User: The target is the sulfur carrier protein ThiS from Thermodesulfobacteriota.

Target sequence: MQIIVNGREEVLEKSTDILAFLQSKKLEPDAVVVELNGLIIEKKRFSETLLNSRDQVEILRFVGGG

Starting nanobody: QLQLVESGGGLVQAGGSLRLSCTASGSTKYIGWFRQGPGKEREFVAVITISSGSTYYVDSVKGRFTISRDNAKNTLYLQMNSLKSEDTAVYYCAAIERIDDEQYYYWGKGTRVTVSS

A model of the two together, with the target as the first chain:
């Protein structure tokens, strides 16, 4: 299935929750904000939130200076 | 060209409340608050999306701080309740824009919040 991540298409070969997706990108859950189809998803819900075909995902990395 | 002006900072006692305001000359998809405490790196506090009004907070302020926006006035607010000494910082309004894979921040000058014991 295909999703849109930060404006780019990505192909997921299997059912993937947000936590697993972040891990595949080597992104720490505590260091990002994830917006799924216009709604920010709380970190505690990452593992229960499945990505679907044509989902639009925005990942914001909030790091100050370092 | 995007200009952000914070206001509302001041001295407040622990347990007290303070409301910060940020007036923006334009809009981006994400706007929020960051802070830099004495001797610390700047850290994320809260963000709101313009499209849905969805919000997100760093764990240390969750339940105490509330971010909101008045779209008609293009003004962002941070209501800070139950303030603690560790909340002492310069608070920055920030607009966040993403172009391709890069994130760009537009920063205000900051407003100082001092929480006394």
């Amino acid at each position: 299935m295909q999703i849109i991540v930060n404006g780019r298409e990505e192909v997921l070969e299997k059912s993937t929750d947000i936590l697993a997706f972040l891990q595949s990108k080597k992104l720490e859950p505590d260091a990002v904000v994830v917006e799924l189809n216009g709604l920010i998803i709380e970190k505690k819900r990452f593992s229960e939130t499945l990505l679907n075909s044509r989902d639009q995902v925005e990942i914001l990395r909030f790091v100050g200076g370092g | 060209q995007l200009q952000l002006v914070e206001s509302g900072g001041g001295l407040v006692q622990a347990g007290g409340s303070l409301r910060l305001s940020c007036t923006a000359s334009g809009s981006t998809k994400y706007i929020g608050w960051f802070r830099q405490g004495p001797g610390k790196e700047r850290e994320f506090v809260a963000v709101i999306t313009i499209s849905s009004g969805s919000t997100y907070y760093v764990d240390s302020v969750k339940g105490r701080f509330t971010i909101s926006r008045d779209n008609a006035k293009n003004t962002l607010y941070l209501q800070m309740n139950s303030l603690k000494s560790e909340d002492t910082a310069v608070y920055y309004c920030a607009a966040i824009e993403r172009i391709d894979d890069e994130q760009y921040y537009y920063w205000g000058k900051g407003t100082r919040v001092t929480v006394s014991s």

Expert: All structures and binding effects discussed here are computed predictions, not experimental findings.

User: With residues numbered sequentially along each chain, what does the binder swap T49D do?

Expert: Predicted affinity increases sharply, making this the best design so far. T49 rests against target I40, whereas D49 lies against target E35. Binder F44 gains contact with target V33, and binder K29 loses its salt bridge to target E58. Neighboring negative charges normally repel, so the contacts don't explain the large gain.

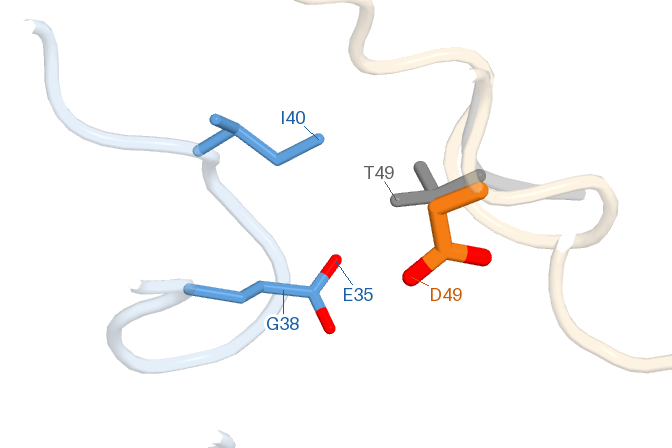
T49D beside target E35, G38 and I40, with the old side chain gray, the new one orange and target residues blue. The close-ups each come from a single predicted structure, whose polar contacts are dashed; a bond that most other predictions lack is treated as absent in the text.

User: What about adding Y30W and Y56G?

Expert: Computed binding goes up, and both swaps carry forward. W30 keeps tyrosine's hydrogen bond to target E35 and its contacts with E35 and L60, while its larger ring also reaches E58. G56 gives up most of tyrosine's contact with target V33 and I40. The broader ring may drive the gain, but neither swap is tested alone.

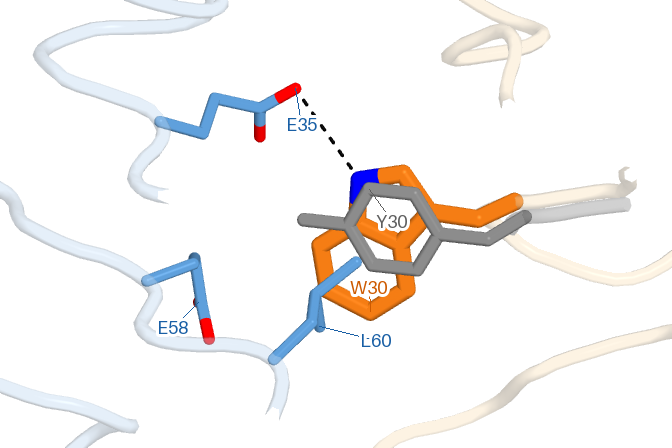
Y30W with target E35, E58 and L60.

User: How does D100H compare with that design?

Expert: Predicted binding is essentially unchanged, so D100 stays. Aspartate only grazes target N6, and histidine only grazes N6 and G7, which suggests a peripheral position.

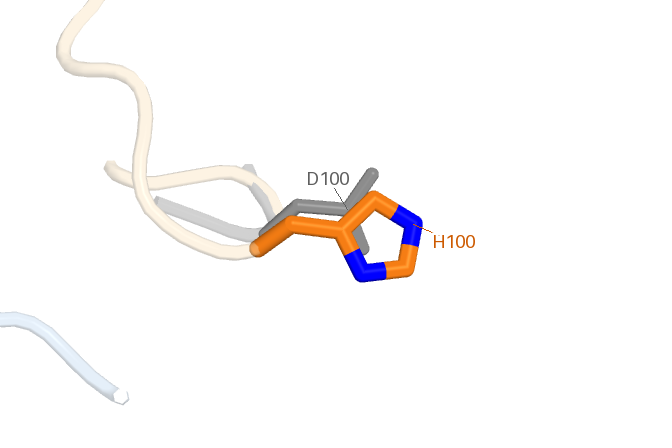
D100H, with no target residue near enough to draw.

User: And S54L, T55F and G56M together?

Expert: This variant is predicted to bind far worse. Leucine lacks the hydroxyl with which S54 can hydrogen-bond to the backbone of target I40, and binder S52 also loses its bond to target G38. M56 adds contact with target V33 and I40, while position 55 remains marginal. The added hydrophobic bulk apparently cannot replace those bonds.

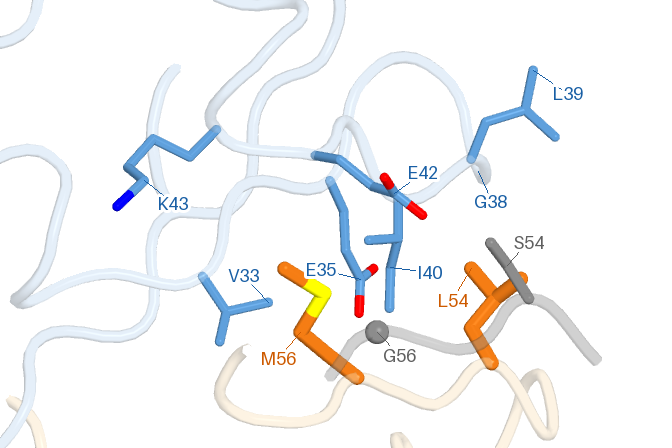
S54L and G56M near target V33, G38, L39 and I40.

User: What happens with W30Y and S52R?

Expert: The predicted effect is negative. Y30 no longer reaches target E58, and R52 leans on target G38 without serine's hydrogen bond to its backbone. Either loss could contribute.

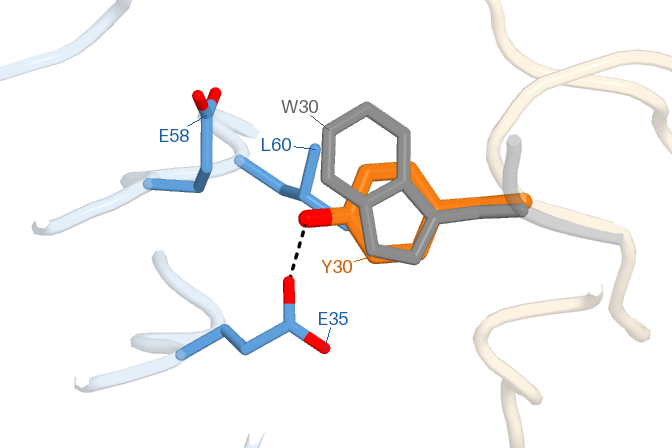
W30Y with target E35, E58 and L60.

User: How about S54M with R98N?

Expert: Computed binding goes down steeply. M54 still touches target L39 and I40 but loses the backbone bond. N98 hydrogen-bonds to target N6 and E58, replacing arginine's packing there and its salt bridge to E58. Binder W30 and S52 lose hydrogen bonds too, so the damage may be shared.

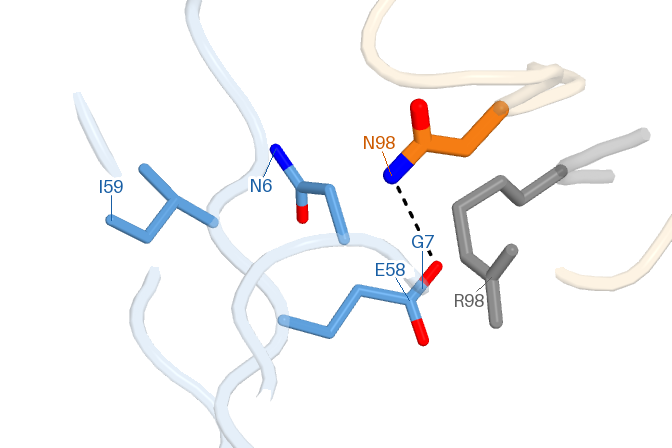
R98N among target N6, G7, E58 and I59.

User: What does V47I do?

Expert: Predicted affinity holds steady, and V47 stays. Both side chains sit against target V33, so the extra carbon seems to fit without adding much.

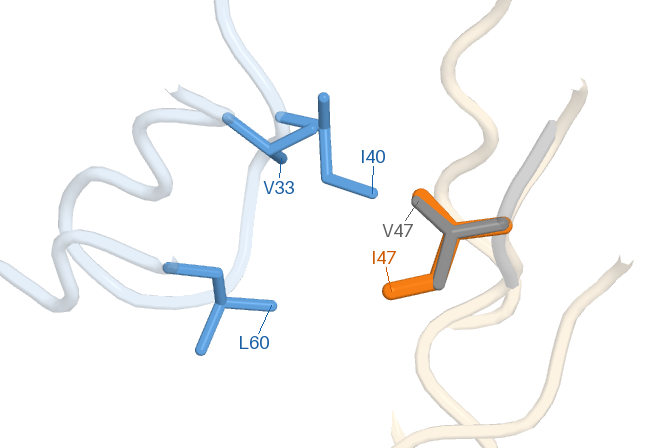
V47I with target V33, I40 and L60.

User: And V47Y?

Expert: Predicted affinity decreases sharply. No reliable binding arrangement emerges, so the new contacts are unknown. Since valine and isoleucine both fit beside target V33, tyrosine is plausibly too large for the space.

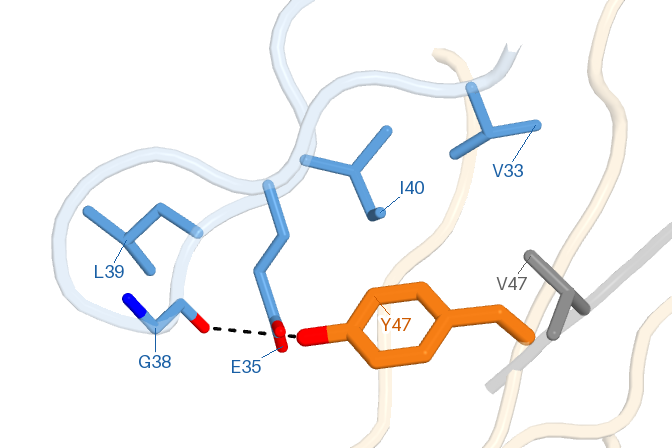
V47Y near target V33, E35 and I40.

User: What comes of Y105R?

Expert: The predicted effect is neutral, so Y105 remains. Arginine loses tyrosine's contact with target F62 but keeps the hydrogen bond to the backbone of R61, suggesting that the ring is dispensable.

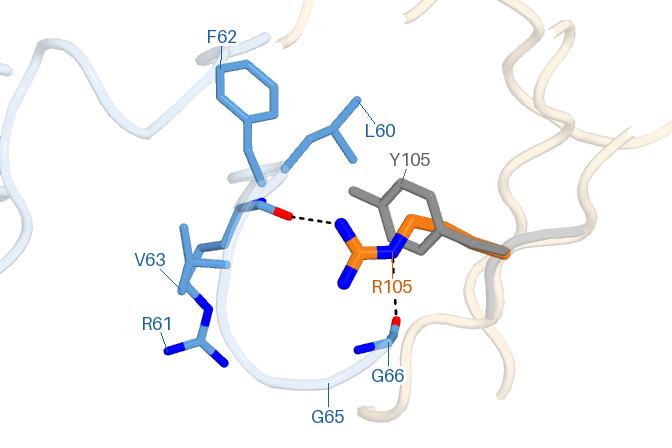
Y105R alongside target L60, R61, F62 and V63.

User: What about D49T, S54T and G56N?

Expert: The predicted effect is strongly negative. T49 replaces the like-charge pairing with a hydrogen bond to target E35, and both T49 and N56 touch target I40. T54 keeps its backbone bond but loses packing against target L39 and I40, and binder K62 loses its salt bridge to target E42. Undoing the earlier T49D gain probably contributes, however attractive threonine's contacts look.

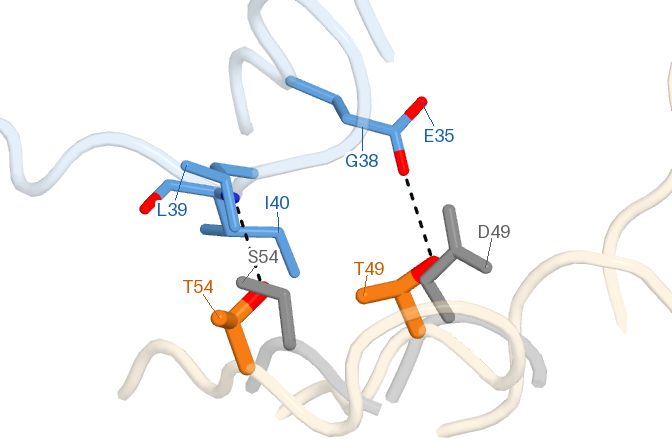
S54T and D49T with target E35, G38, L39 and I40.

User: How does S52T fare?

Expert: Computed binding stays level, and S52 is retained. Threonine also has a hydroxyl and preserves the bond to the backbone of target G38. Its added packing there brings no evident benefit.

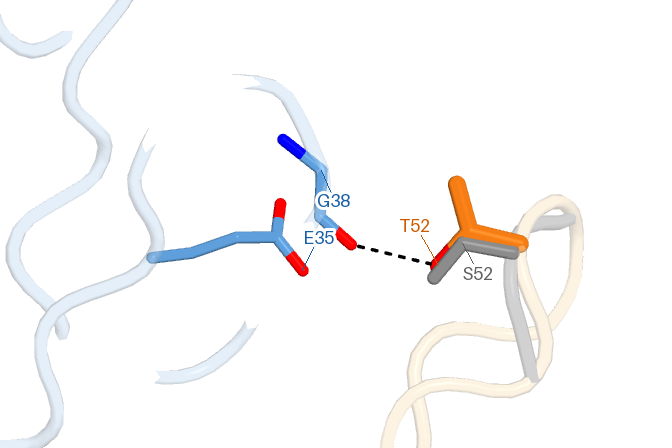
S52T beside target E35 and G38.

User: And W30Y, D49L and R98I together?

Expert: This variant is predicted to bind much worse. Y30 keeps its hydrogen bond to target E35 but stops packing against E35 and E58. L49 puts a hydrophobic group against target E35 and G38. I98 merely brushes the target and forfeits the salt bridge to E58. Poorer pairing with this acidic patch is a plausible cause, though no swap is isolated.

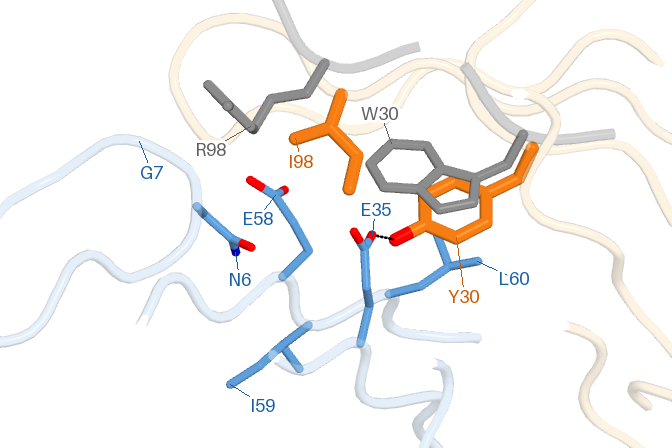
W30Y and R98I near target N6, E35, E58 and L60.

User: What do S54Y, G56P and Y105E do?

Expert: Computed binding drops a long way. The binder cannot be placed with confidence, so explanations are tentative. Tyrosine may crowd serine's site at target L39 and I40, proline may distort the binder's backbone, and glutamate may disturb the bond to target R61.

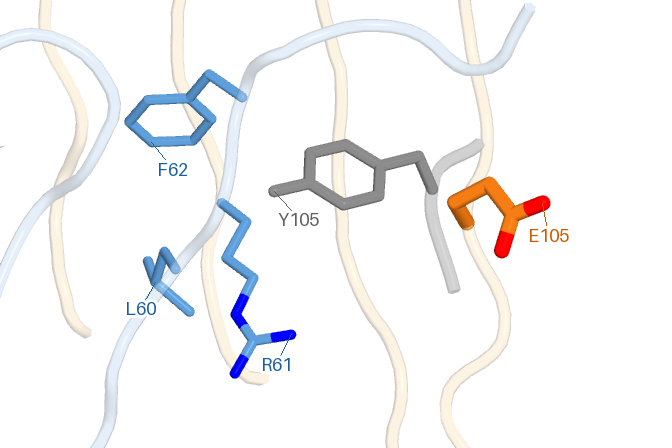
Y105E near target L60, R61 and F62, with the variant overlaid on the earlier design's pose.

User: What about Q103D?

Expert: Predicted affinity decreases. Q103 hydrogen-bonds to the backbone of target I59 and lies against L60, whereas D103 hardly reaches either. Aspartate is shorter and lacks the amide donor, which probably accounts for the loss.

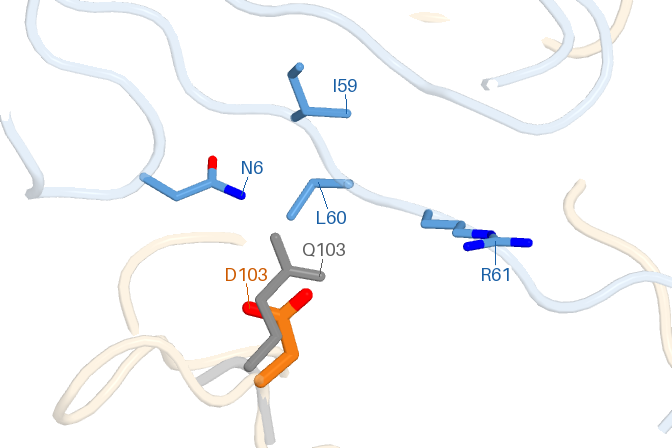
Q103D with target N6, I59, L60 and R61.

User: And S54T with T55S?

Expert: Computed binding goes down. T54 keeps serine's contacts with target L39 and I40, including the backbone bond, and position 55 skims I40 either way. The contacts leave this decline unexplained.

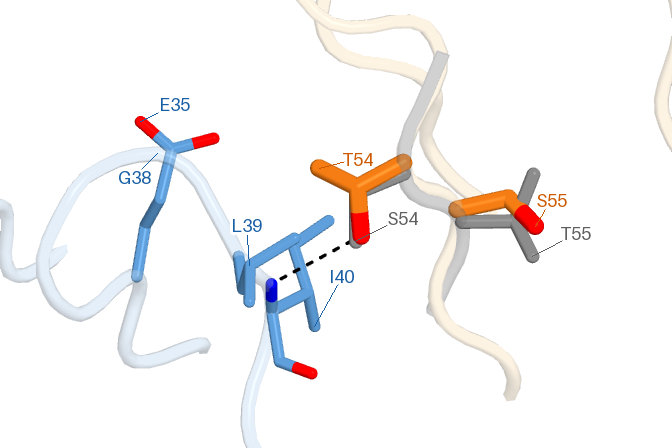
S54T and T55S near target E35, G38, L39 and I40.

User: What happens with I31M, I50V and D101F?

Expert: The variant is predicted to bind better and becomes the best design so far. F101 gives up aspartate's salt bridge to target R8 but lies against both G7 and R8. Binder positions 31 and 50 make no lasting target contact before or after. An aromatic face may suit exposed glycine backbone and arginine's flat end, though indirect effects of the other swaps remain possible.

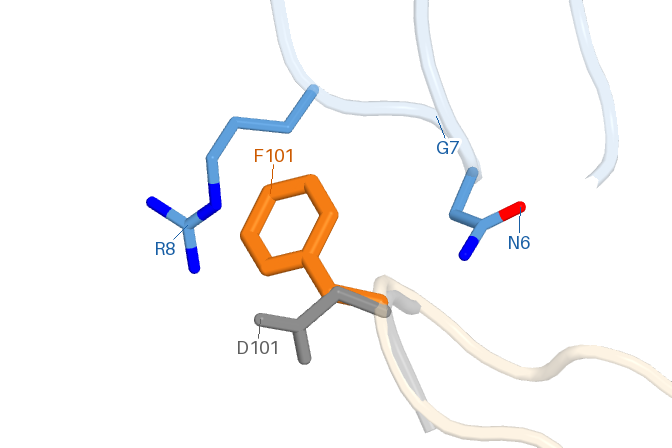
D101F beside target N6, G7 and R8.

User: Which design is best overall?

Expert: The one carrying Y30W, I31M, T49D, I50V, Y56G and D101F. It is predicted to bind far better than the start, with a confidently modelled interface.

Final sequence: QLQLVESGGGLVQAGGSLRLSCTASGSTKWMGWFRQGPGKEREFVAVIDVSSGSTGYVDSVKGRFTISRDNAKNTLYLQMNSLKSEDTAVYYCAAIERIDFEQYYYWGKGTRVTVSS

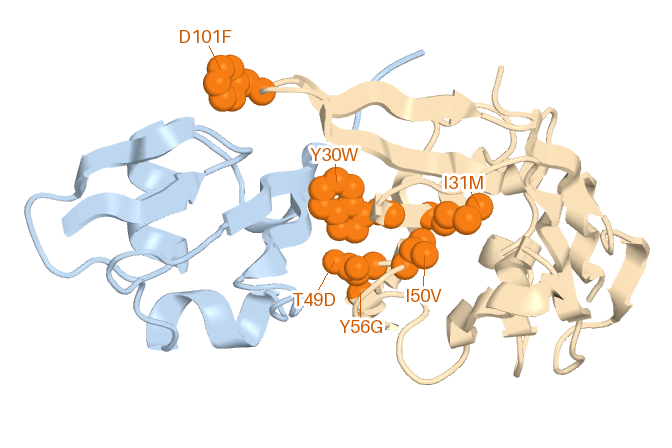
The final complex, with the target pale blue, the binder pale orange and side chains that differ from the start as orange spheres.

User: What does this target want from a binder?

Expert: Around target E35, E58 and L60, the predictions favor a broad aromatic at binder position 30 and a long, positive arginine at 98. They also favor aspartate at 49, despite its acidic neighbor.

Exposed target backbone calls for hydrogen-bonding partners: serine or threonine at binder 52 for G38, serine at 54 for I40, glutamine at 103 for I59, and tyrosine or arginine at 105 for R61. Binder F34, F44 and a compact aliphatic residue at 47 cover the hydrophobic target residues F62 and V33, while binder D59 and K62 pair with target K43 and E42. Binder G56 and F101 belong to favored combinations, though the evidence there, as at 30, 54 and 98, comes only from grouped swaps.

The predictions argue against tyrosine at 47, aspartate at 103, and combinations that enlarge S54 or replace D49 or R98.